The surface this nanobody covers is a largely helical patch on the BACK domain of zebrafish Kelch-like ECH-associated protein 1A, with oily side chains bordered by charges and loops.

Target: KNLEPSNVIGISRFAEEIGCTDLHLRTREYINTHFNEVTKEEEFFSLSHCQLLELISQDSLKVLCESEVYKACIDWVRWDAESRAQYFHALLNAVHIYALP

Starting nanobody: QVQLVESGGGVVQAGGSLRLSCAASGSISDGAALAWYRQAPGNVRRLVAAIIGAVGFTNYEDSVRGRFTISRDNAENTVSLQMNSLKPEDTAIYYCNVKELTRSGSGIYDSWGQGTQVTVSS

Numbering is sequential along each chain, not an antibody scheme. Initially, the binder's CDR2 loop lies over the target's Ile11, Phe14 and Ile18, while CDR3 reaches Phe14, Glu17 and Glu43. Every structure and binding effect here is computed, not measured. Each variant builds on the best design so far and is compared with it.

## Variant 1: G53R/F57Y

In CDR2, Gly53 makes no lasting contact, while Phe57 rests on target Ile18, Cys20 and Leu23. How will G53R/F57Y affect complex formation?

Result: It is predicted to be disfavoured. The binder shifts, and Arg53 finds no partner. Tyr57 keeps target Leu23 and hydrogen-bonds to Arg26 but leaves Ile18 and Cys20, perhaps a poor trade for oily packing.

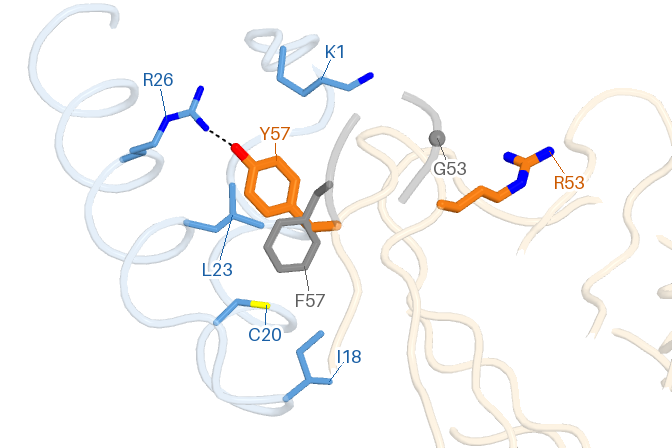
G53R/F57Y near target Ile18, Leu23 and Arg26, with old side chains gray, new ones orange and target residues blue. In every panel, a dashed line is a polar contact in that particular model; the description keeps to bonds found in a majority of the models.

## Variant 2: V55Y/F57W

Binder Val55 sits against target Asn2, Leu3 and Ile11, near Phe57's hydrophobic patch. Does V55Y/F57W improve recognition?

Result: No, predicted recognition worsens sharply, and no reliable pose emerges. The larger rings may crowd this edge.

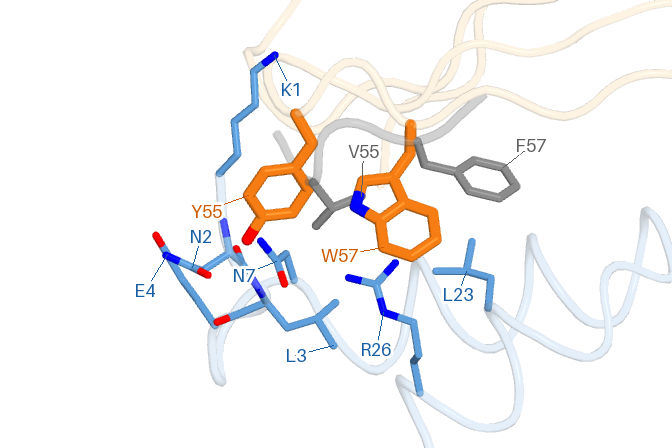
V55Y/F57W overlaid on the earlier pose, near target Asn2, Leu3 and Leu23.

## Variant 3: G53S/V55Y/F57L

G53S/V55Y/F57L changes the same two packing residues and the contact-free Gly53. True or false: binding changes very little.

Result: False; modelled binding deteriorates greatly, with no dependable pose. Tyr55 recurs, making its bulk a suspect, though it is never tested alone.

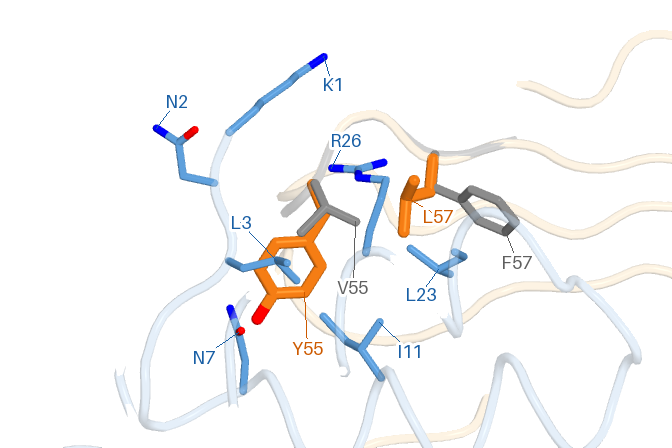
V55Y/F57L overlaid on the earlier pose, near target Leu3, Ile11 and Leu23.

## Variant 4: A50L/G56S

In CDR2, Ala50 touches target Phe14, and Gly56 grazes Lys1. Is the binder worse after A50L/G56S?

Result: Yes, it is predicted to bind far worse and cannot be placed reliably. Leucine may need more room than position 50 offers.

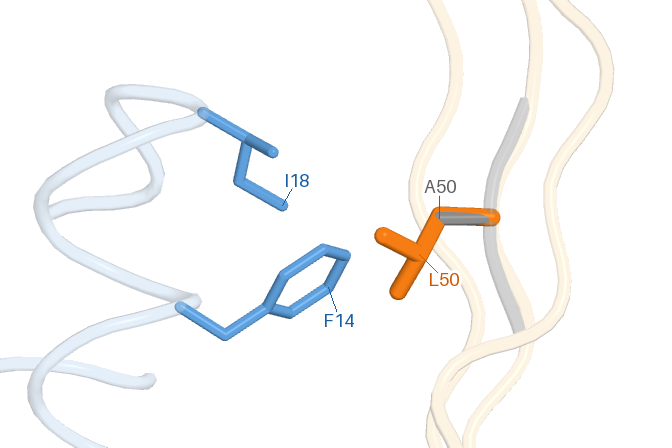
A50L overlaid on the earlier pose, beside target Phe14 and Ile18.

## Variant 5: G53E/L101E

CDR3's Leu101 lies on target Gly10, Ile11 and Phe14, while Gly53 has no regular partner. What will G53E/L101E do to complex formation?

Result: It is predicted to be strongly disfavoured, leaving the pose uncertain. Burying glutamate's charge against that oily surface is probably costly.

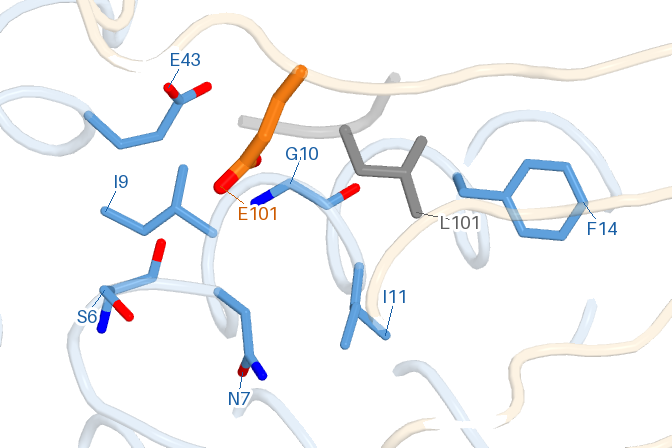
L101E near target Gly10, Ile11 and Phe14.

## Variant 6: G56D/S106G

Binder Gly56 only brushes target Lys1, and CDR3's Ser106 has no stable contact. Does G56D/S106G improve recognition?

Result: Yes, predicted recognition improves, and both substitutions are kept. Asp56 settles against target Lys1, which also gains a salt bridge from binder Asp30. Gly106 has no stable contact either, so the gain could reflect charge complementarity, loop flexibility or both.

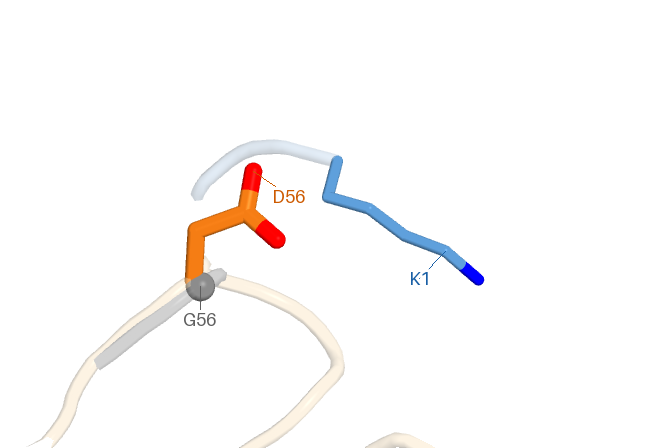
G56D beside target Lys1.

## Variant 7: V55I/Y109R

Binder Val55 contacts target Asn2, Leu3 and Ile11, and its backbone now hydrogen-bonds to Arg26. CDR3's Tyr109 has no consistent partner. True or false: V55I/Y109R changes binding very little.

Result: False; modelled binding improves, and both are carried forward. Ile55 adds target Leu23 to its packing, plausibly through its extra carbon, while Arg109 remains unengaged. The pose shifts, bringing binder Lys99 against target Glu17 and Ile18 but breaking Asp30's salt bridge.

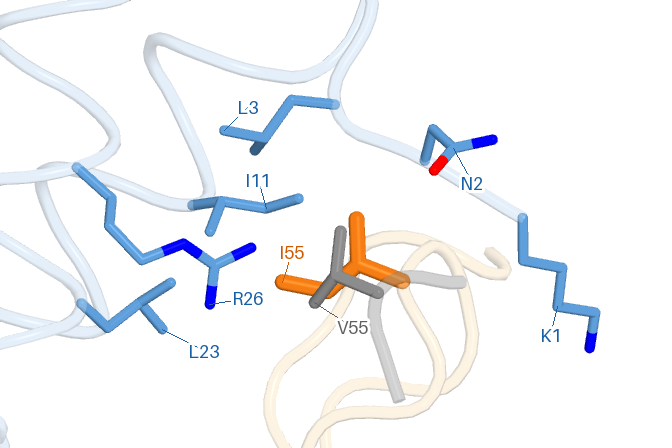
V55I among target Asn2, Leu3, Ile11 and Leu23.

## Variant 8: L101F/G106F

Binder Leu101 now contacts target Gly10, Arg13, Phe14 and Glu43. Gly106's backbone hydrogen-bonds to target Arg13, Gln51 and the Ser46 backbone. Is the binder worse after L101F/G106F?

Result: Yes, it is predicted to bind much worse. Phe106 leans on target Arg13 and Ser46 without those hydrogen bonds, and Phe101 moves toward Asn7 and Ile11 as the pose shifts. A side chain at 106 may obstruct the backbone's close approach.

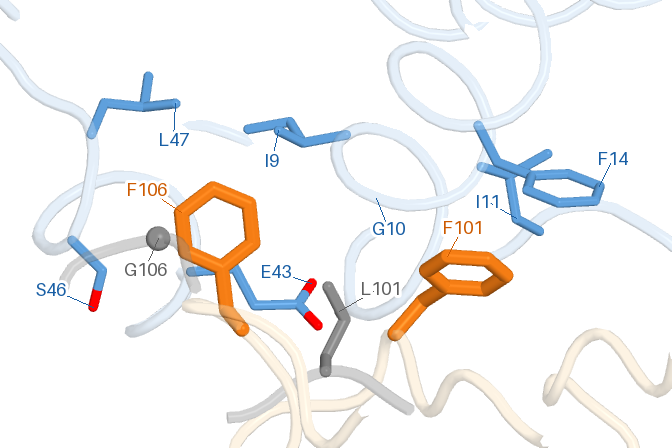
L101F/G106F near target Ile11, Phe14 and Ser46, with the old binder overlaid on the new pose.

## Variant 9: A54Y/G105N

Binder Ala54 and Gly105 form backbone-to-backbone hydrogen bonds with target Asn2 and Ser46, respectively. How will A54Y/G105N affect complex formation?

Result: It is predicted to be disfavoured. Tyr54 meets target Asn7 and Asn105 meets Ser48, but those hydrogen bonds disappear. The added packing apparently fails to compensate.

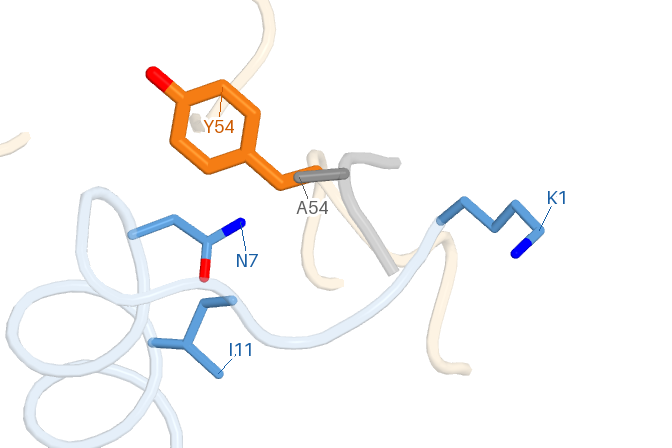
A54Y near target Lys1, Asn7 and Ile11.

## Variant 10: A33Y/A54Y/T102L

CDR1's Ala33 rests on target Phe14, Ala54 bonds to Asn2's backbone, and CDR3's Thr102 skims Ser46. Does A33Y/A54Y/T102L improve recognition?

Result: No, predicted recognition is far poorer, with no trustworthy pose. Tyr54 previously allowed one, so suspicion falls on the others, particularly a large ring at 33 crowding target Phe14.

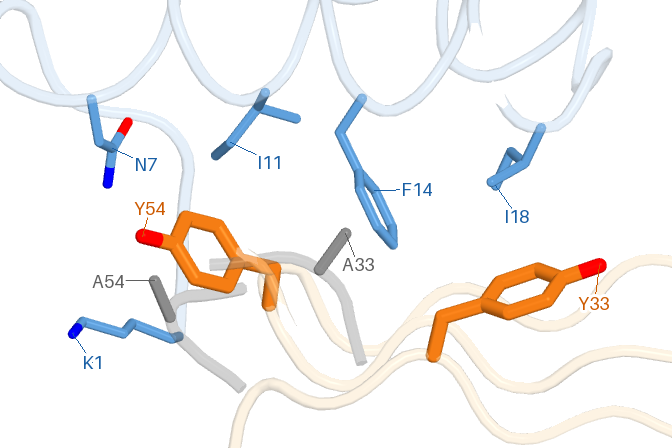
A33Y/A54Y near target Asn7, Ile11 and Phe14.

## Variant 11: G31L/G105K/G106Y

CDR1's Gly31 grazes target Ile11 and Phe14, while the Gly105 and Gly106 backbones both bond to Ser46, the latter also to Arg13 and Gln51. True or false: G31L/G105K/G106Y changes binding very little.

Result: False; modelled binding deteriorates steeply. Lys105 forms a salt bridge with target Asp80, Tyr106 touches Ser48, and Leu31 hardly engages. Losing the glycines' hydrogen bonds probably outweighs the new charge pair.

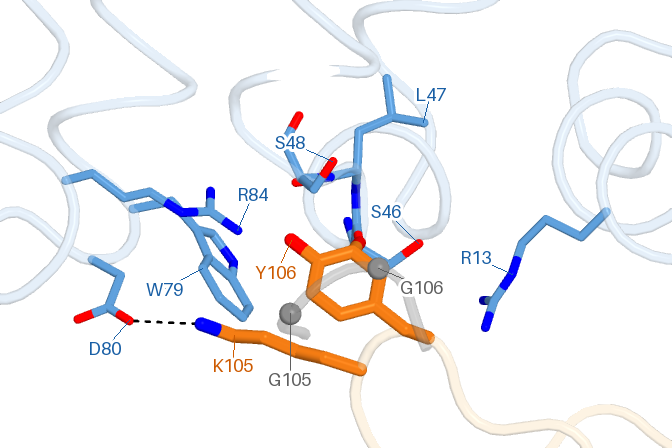
G105K/G106Y near target Ser46, Ser48 and Asp80.

## Variant 12: A32S/G53I/S104R

CDR1's Ala32 brushes target Phe14, and Gly53's backbone hydrogen-bonds to Lys1. CDR3's Ser104 lightly touches target Ser46, Trp79 and Arg84. Is the binder worse after A32S/G53I/S104R?

Result: No, it is predicted to bind better, and all three are kept. Arg104 lies against target Trp79, forms a salt bridge with Asp80 and hydrogen-bonds through its backbone to Arg84. Its length and charge likely suit this aromatic and acidic pair. Ser32 and Ile53 make only glancing contact, though no substitution is isolated.

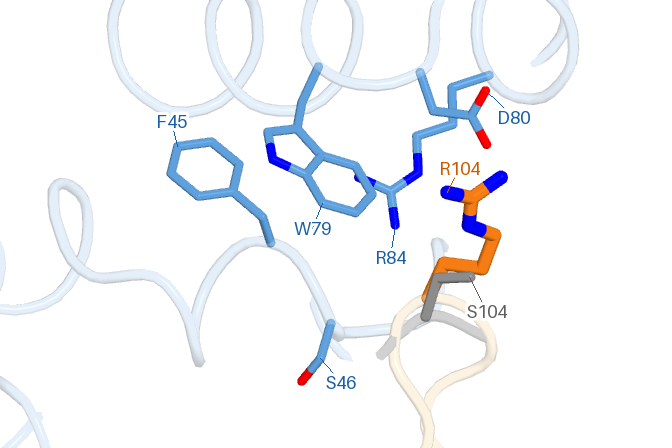
S104R near target Trp79, Asp80 and Arg84.

## Variant 13: G31L/I52N/G106Y

CDR2's Ile52 covers target Ile11, Phe14 and Ile18. Gly31 skims Phe14, and Gly106 retains its backbone bonds. What will G31L/I52N/G106Y do to complex formation?

Result: It is predicted to be heavily disfavoured, with no settled pose. Polar asparagine seems ill suited to the oily centre, and Leu31 and Tyr106 have already accompanied a large drop.

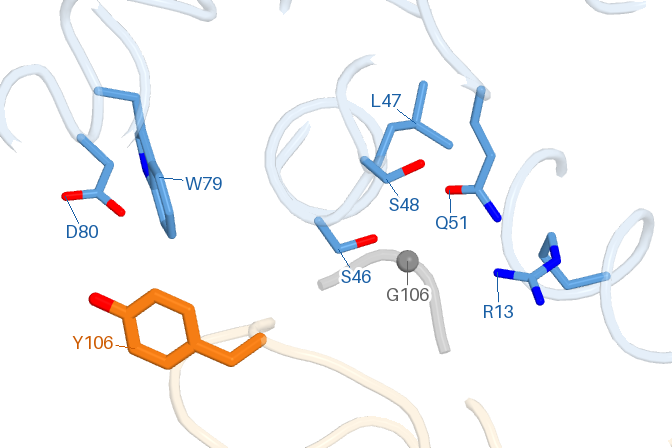
G106Y overlaid on the earlier pose, near target Arg13, Ser46 and Gln51.

## Variant 14: D56F/T102V/I108L

Binder Asp56 and Thr102 just reach target Lys1 and Ser46, respectively. CDR3's Ile108 lies across target Arg13, Phe14 and Glu17. Does D56F/T102V/I108L improve recognition?

Result: No; predicted recognition is about the same, and the substitutions are not kept. Leu108 preserves isoleucine's contacts, Phe56 rests on target Lys1, and Val102 remains marginal. Position 56 apparently does not need a negative charge.

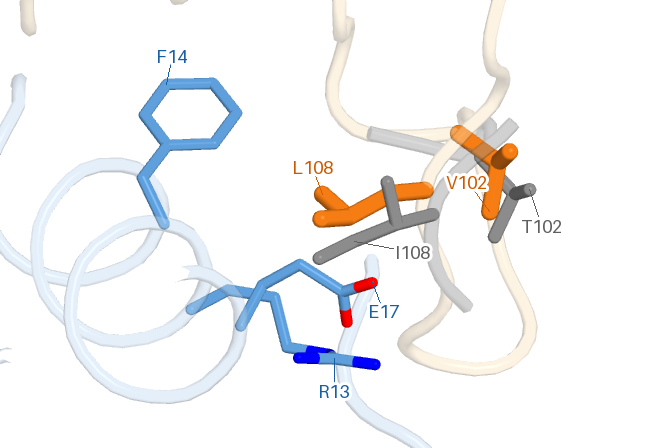
T102V/I108L, with target Arg13, Phe14 and Glu17.

## Variant 15: G31H/A50W/L101F

Binder Gly31 grazes target Phe14, Ala50 now touches Ile18, and Leu101 spans Gly10, Arg13, Phe14 and Glu43. True or false: G31H/A50W/L101F changes binding very little.

Result: False; modelled binding falls sharply, and the pose is unresolved. These rings may overfill the space around target Phe14, consistent with earlier enlargements at these positions.

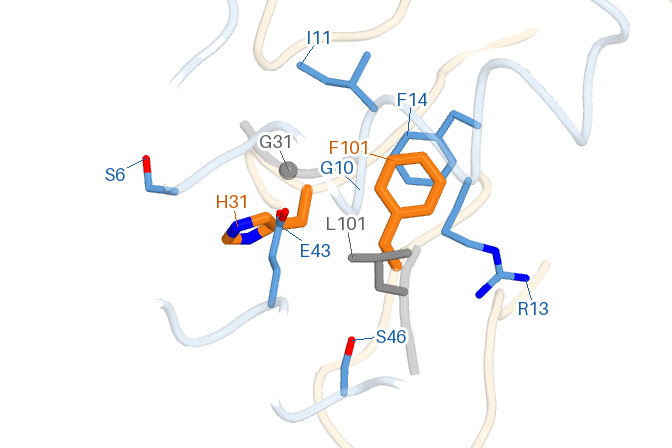
G31H/L101F overlaid on the earlier pose, near target Gly10, Arg13 and Phe14.

## Variant 16: K99H/R103L

In CDR3, Lys99 contacts target Phe14 and forms a salt bridge with Glu17, while Arg103 skims Phe45, Ser46 and Trp79. Is the binder worse after K99H/R103L?

Result: Yes, it is predicted to bind worse. The pose shifts, and Leu103 gains packing and a backbone hydrogen bond with target Glu43. His99, shorter and mostly neutral, keeps Phe14 but loses the salt bridge, a likely cost.

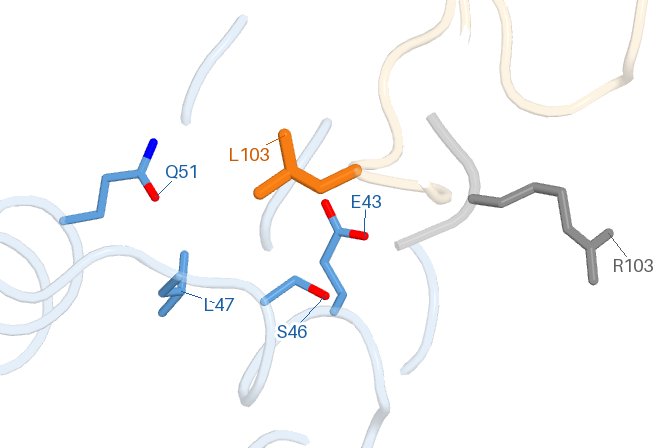
R103L near target Glu43 and Ser46, with the old binder overlaid on the new pose.

## Variant 17: I55S/G106S/I108V

Binder Ile55 contacts target Lys1, Asn2, Ile11 and Leu23. Gly106 bonds to Arg13, Ser46 and Gln51, and Ile108 spans Arg13, Phe14 and Glu17. How will I55S/G106S/I108V affect complex formation?

Result: It is predicted to be strongly disfavoured. Ser55 keeps only target Ile11, and Val108 only Phe14, probably for lack of reach. Even the small Ser106 lacks glycine's hydrogen bonds.

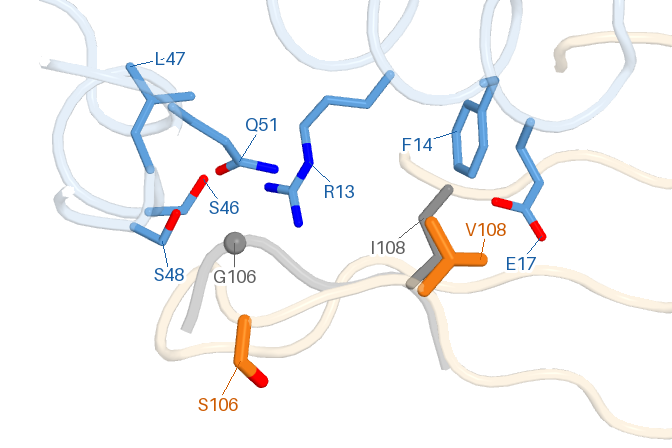
G106S/I108V near target Arg13, Phe14, Glu17 and Ser46.

## Variant 18: I55P/R104G/I108V

Binder Ile55 and Ile108 pack as before, and Arg104 engages target Trp79, Asp80 and Arg84. Does I55P/R104G/I108V improve recognition?

Result: No, predicted recognition worsens greatly. Gly104 merely brushes target Ser46, Pro55 trades Asn2 and Leu23 for Asn7, and Val108 retains only Glu17. Losing both packing and a salt bridge probably explains the drop.

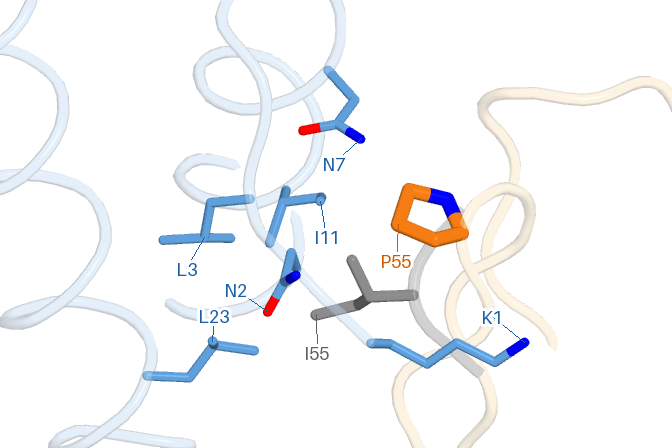
I55P near target Lys1, Asn7, Ile11 and Leu23.

## What this target wants

The best design overall is variant 12, carrying A32S/G53I/V55I/G56D/S104R/S106G/Y109R. It is predicted to bind far better than the start, with a confidently modelled interface.

Final nanobody: QVQLVESGGGVVQAGGSLRLSCAASGSISDGSALAWYRQAPGNVRRLVAAIIIAIDFTNYEDSVRGRFTISRDNAENTVSLQMNSLKPEDTAIYYCNVKELTRRGGGIRDSWGQGTQVTVSS

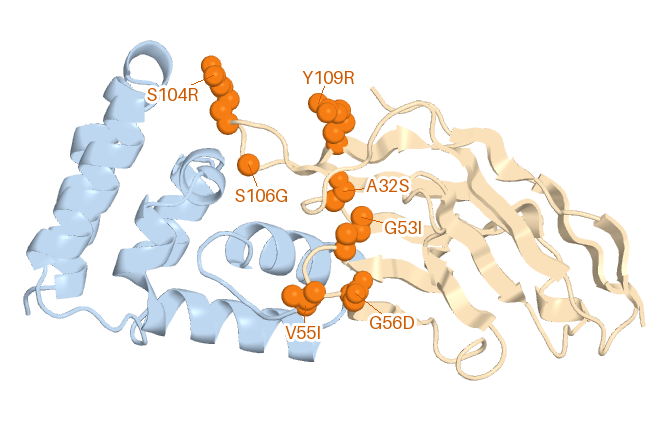
The final complex, with the target pale blue, the binder pale orange and side chains that differ from the start as orange spheres.

Substitutions always came in groups, so individual preferences are inferences. The predictions favour a snug hydrophobic cover over the target's Ile11, Phe14, Ile18 and Leu23: isoleucine at binder positions 52 and 55, phenylalanine at 57, leucine at 101, isoleucine or leucine at 108, and small alanines at 33, 50 and 54.

Around that centre, they favour positive side chains facing the target's acids, with binder Lys99 at Glu17 and Arg104 at Asp80 and Trp79. Glycines at binder positions 105 and 106 appear to let the backbone approach target Ser46, with Gly106 also bonding to Arg13 and Gln51. Positions 56 and 102 look more forgiving.

The predictions argue against crowding target Phe14 with bulky residues, shortening the binder's hydrophobic contacts or making them polar, and adding a side chain at position 106.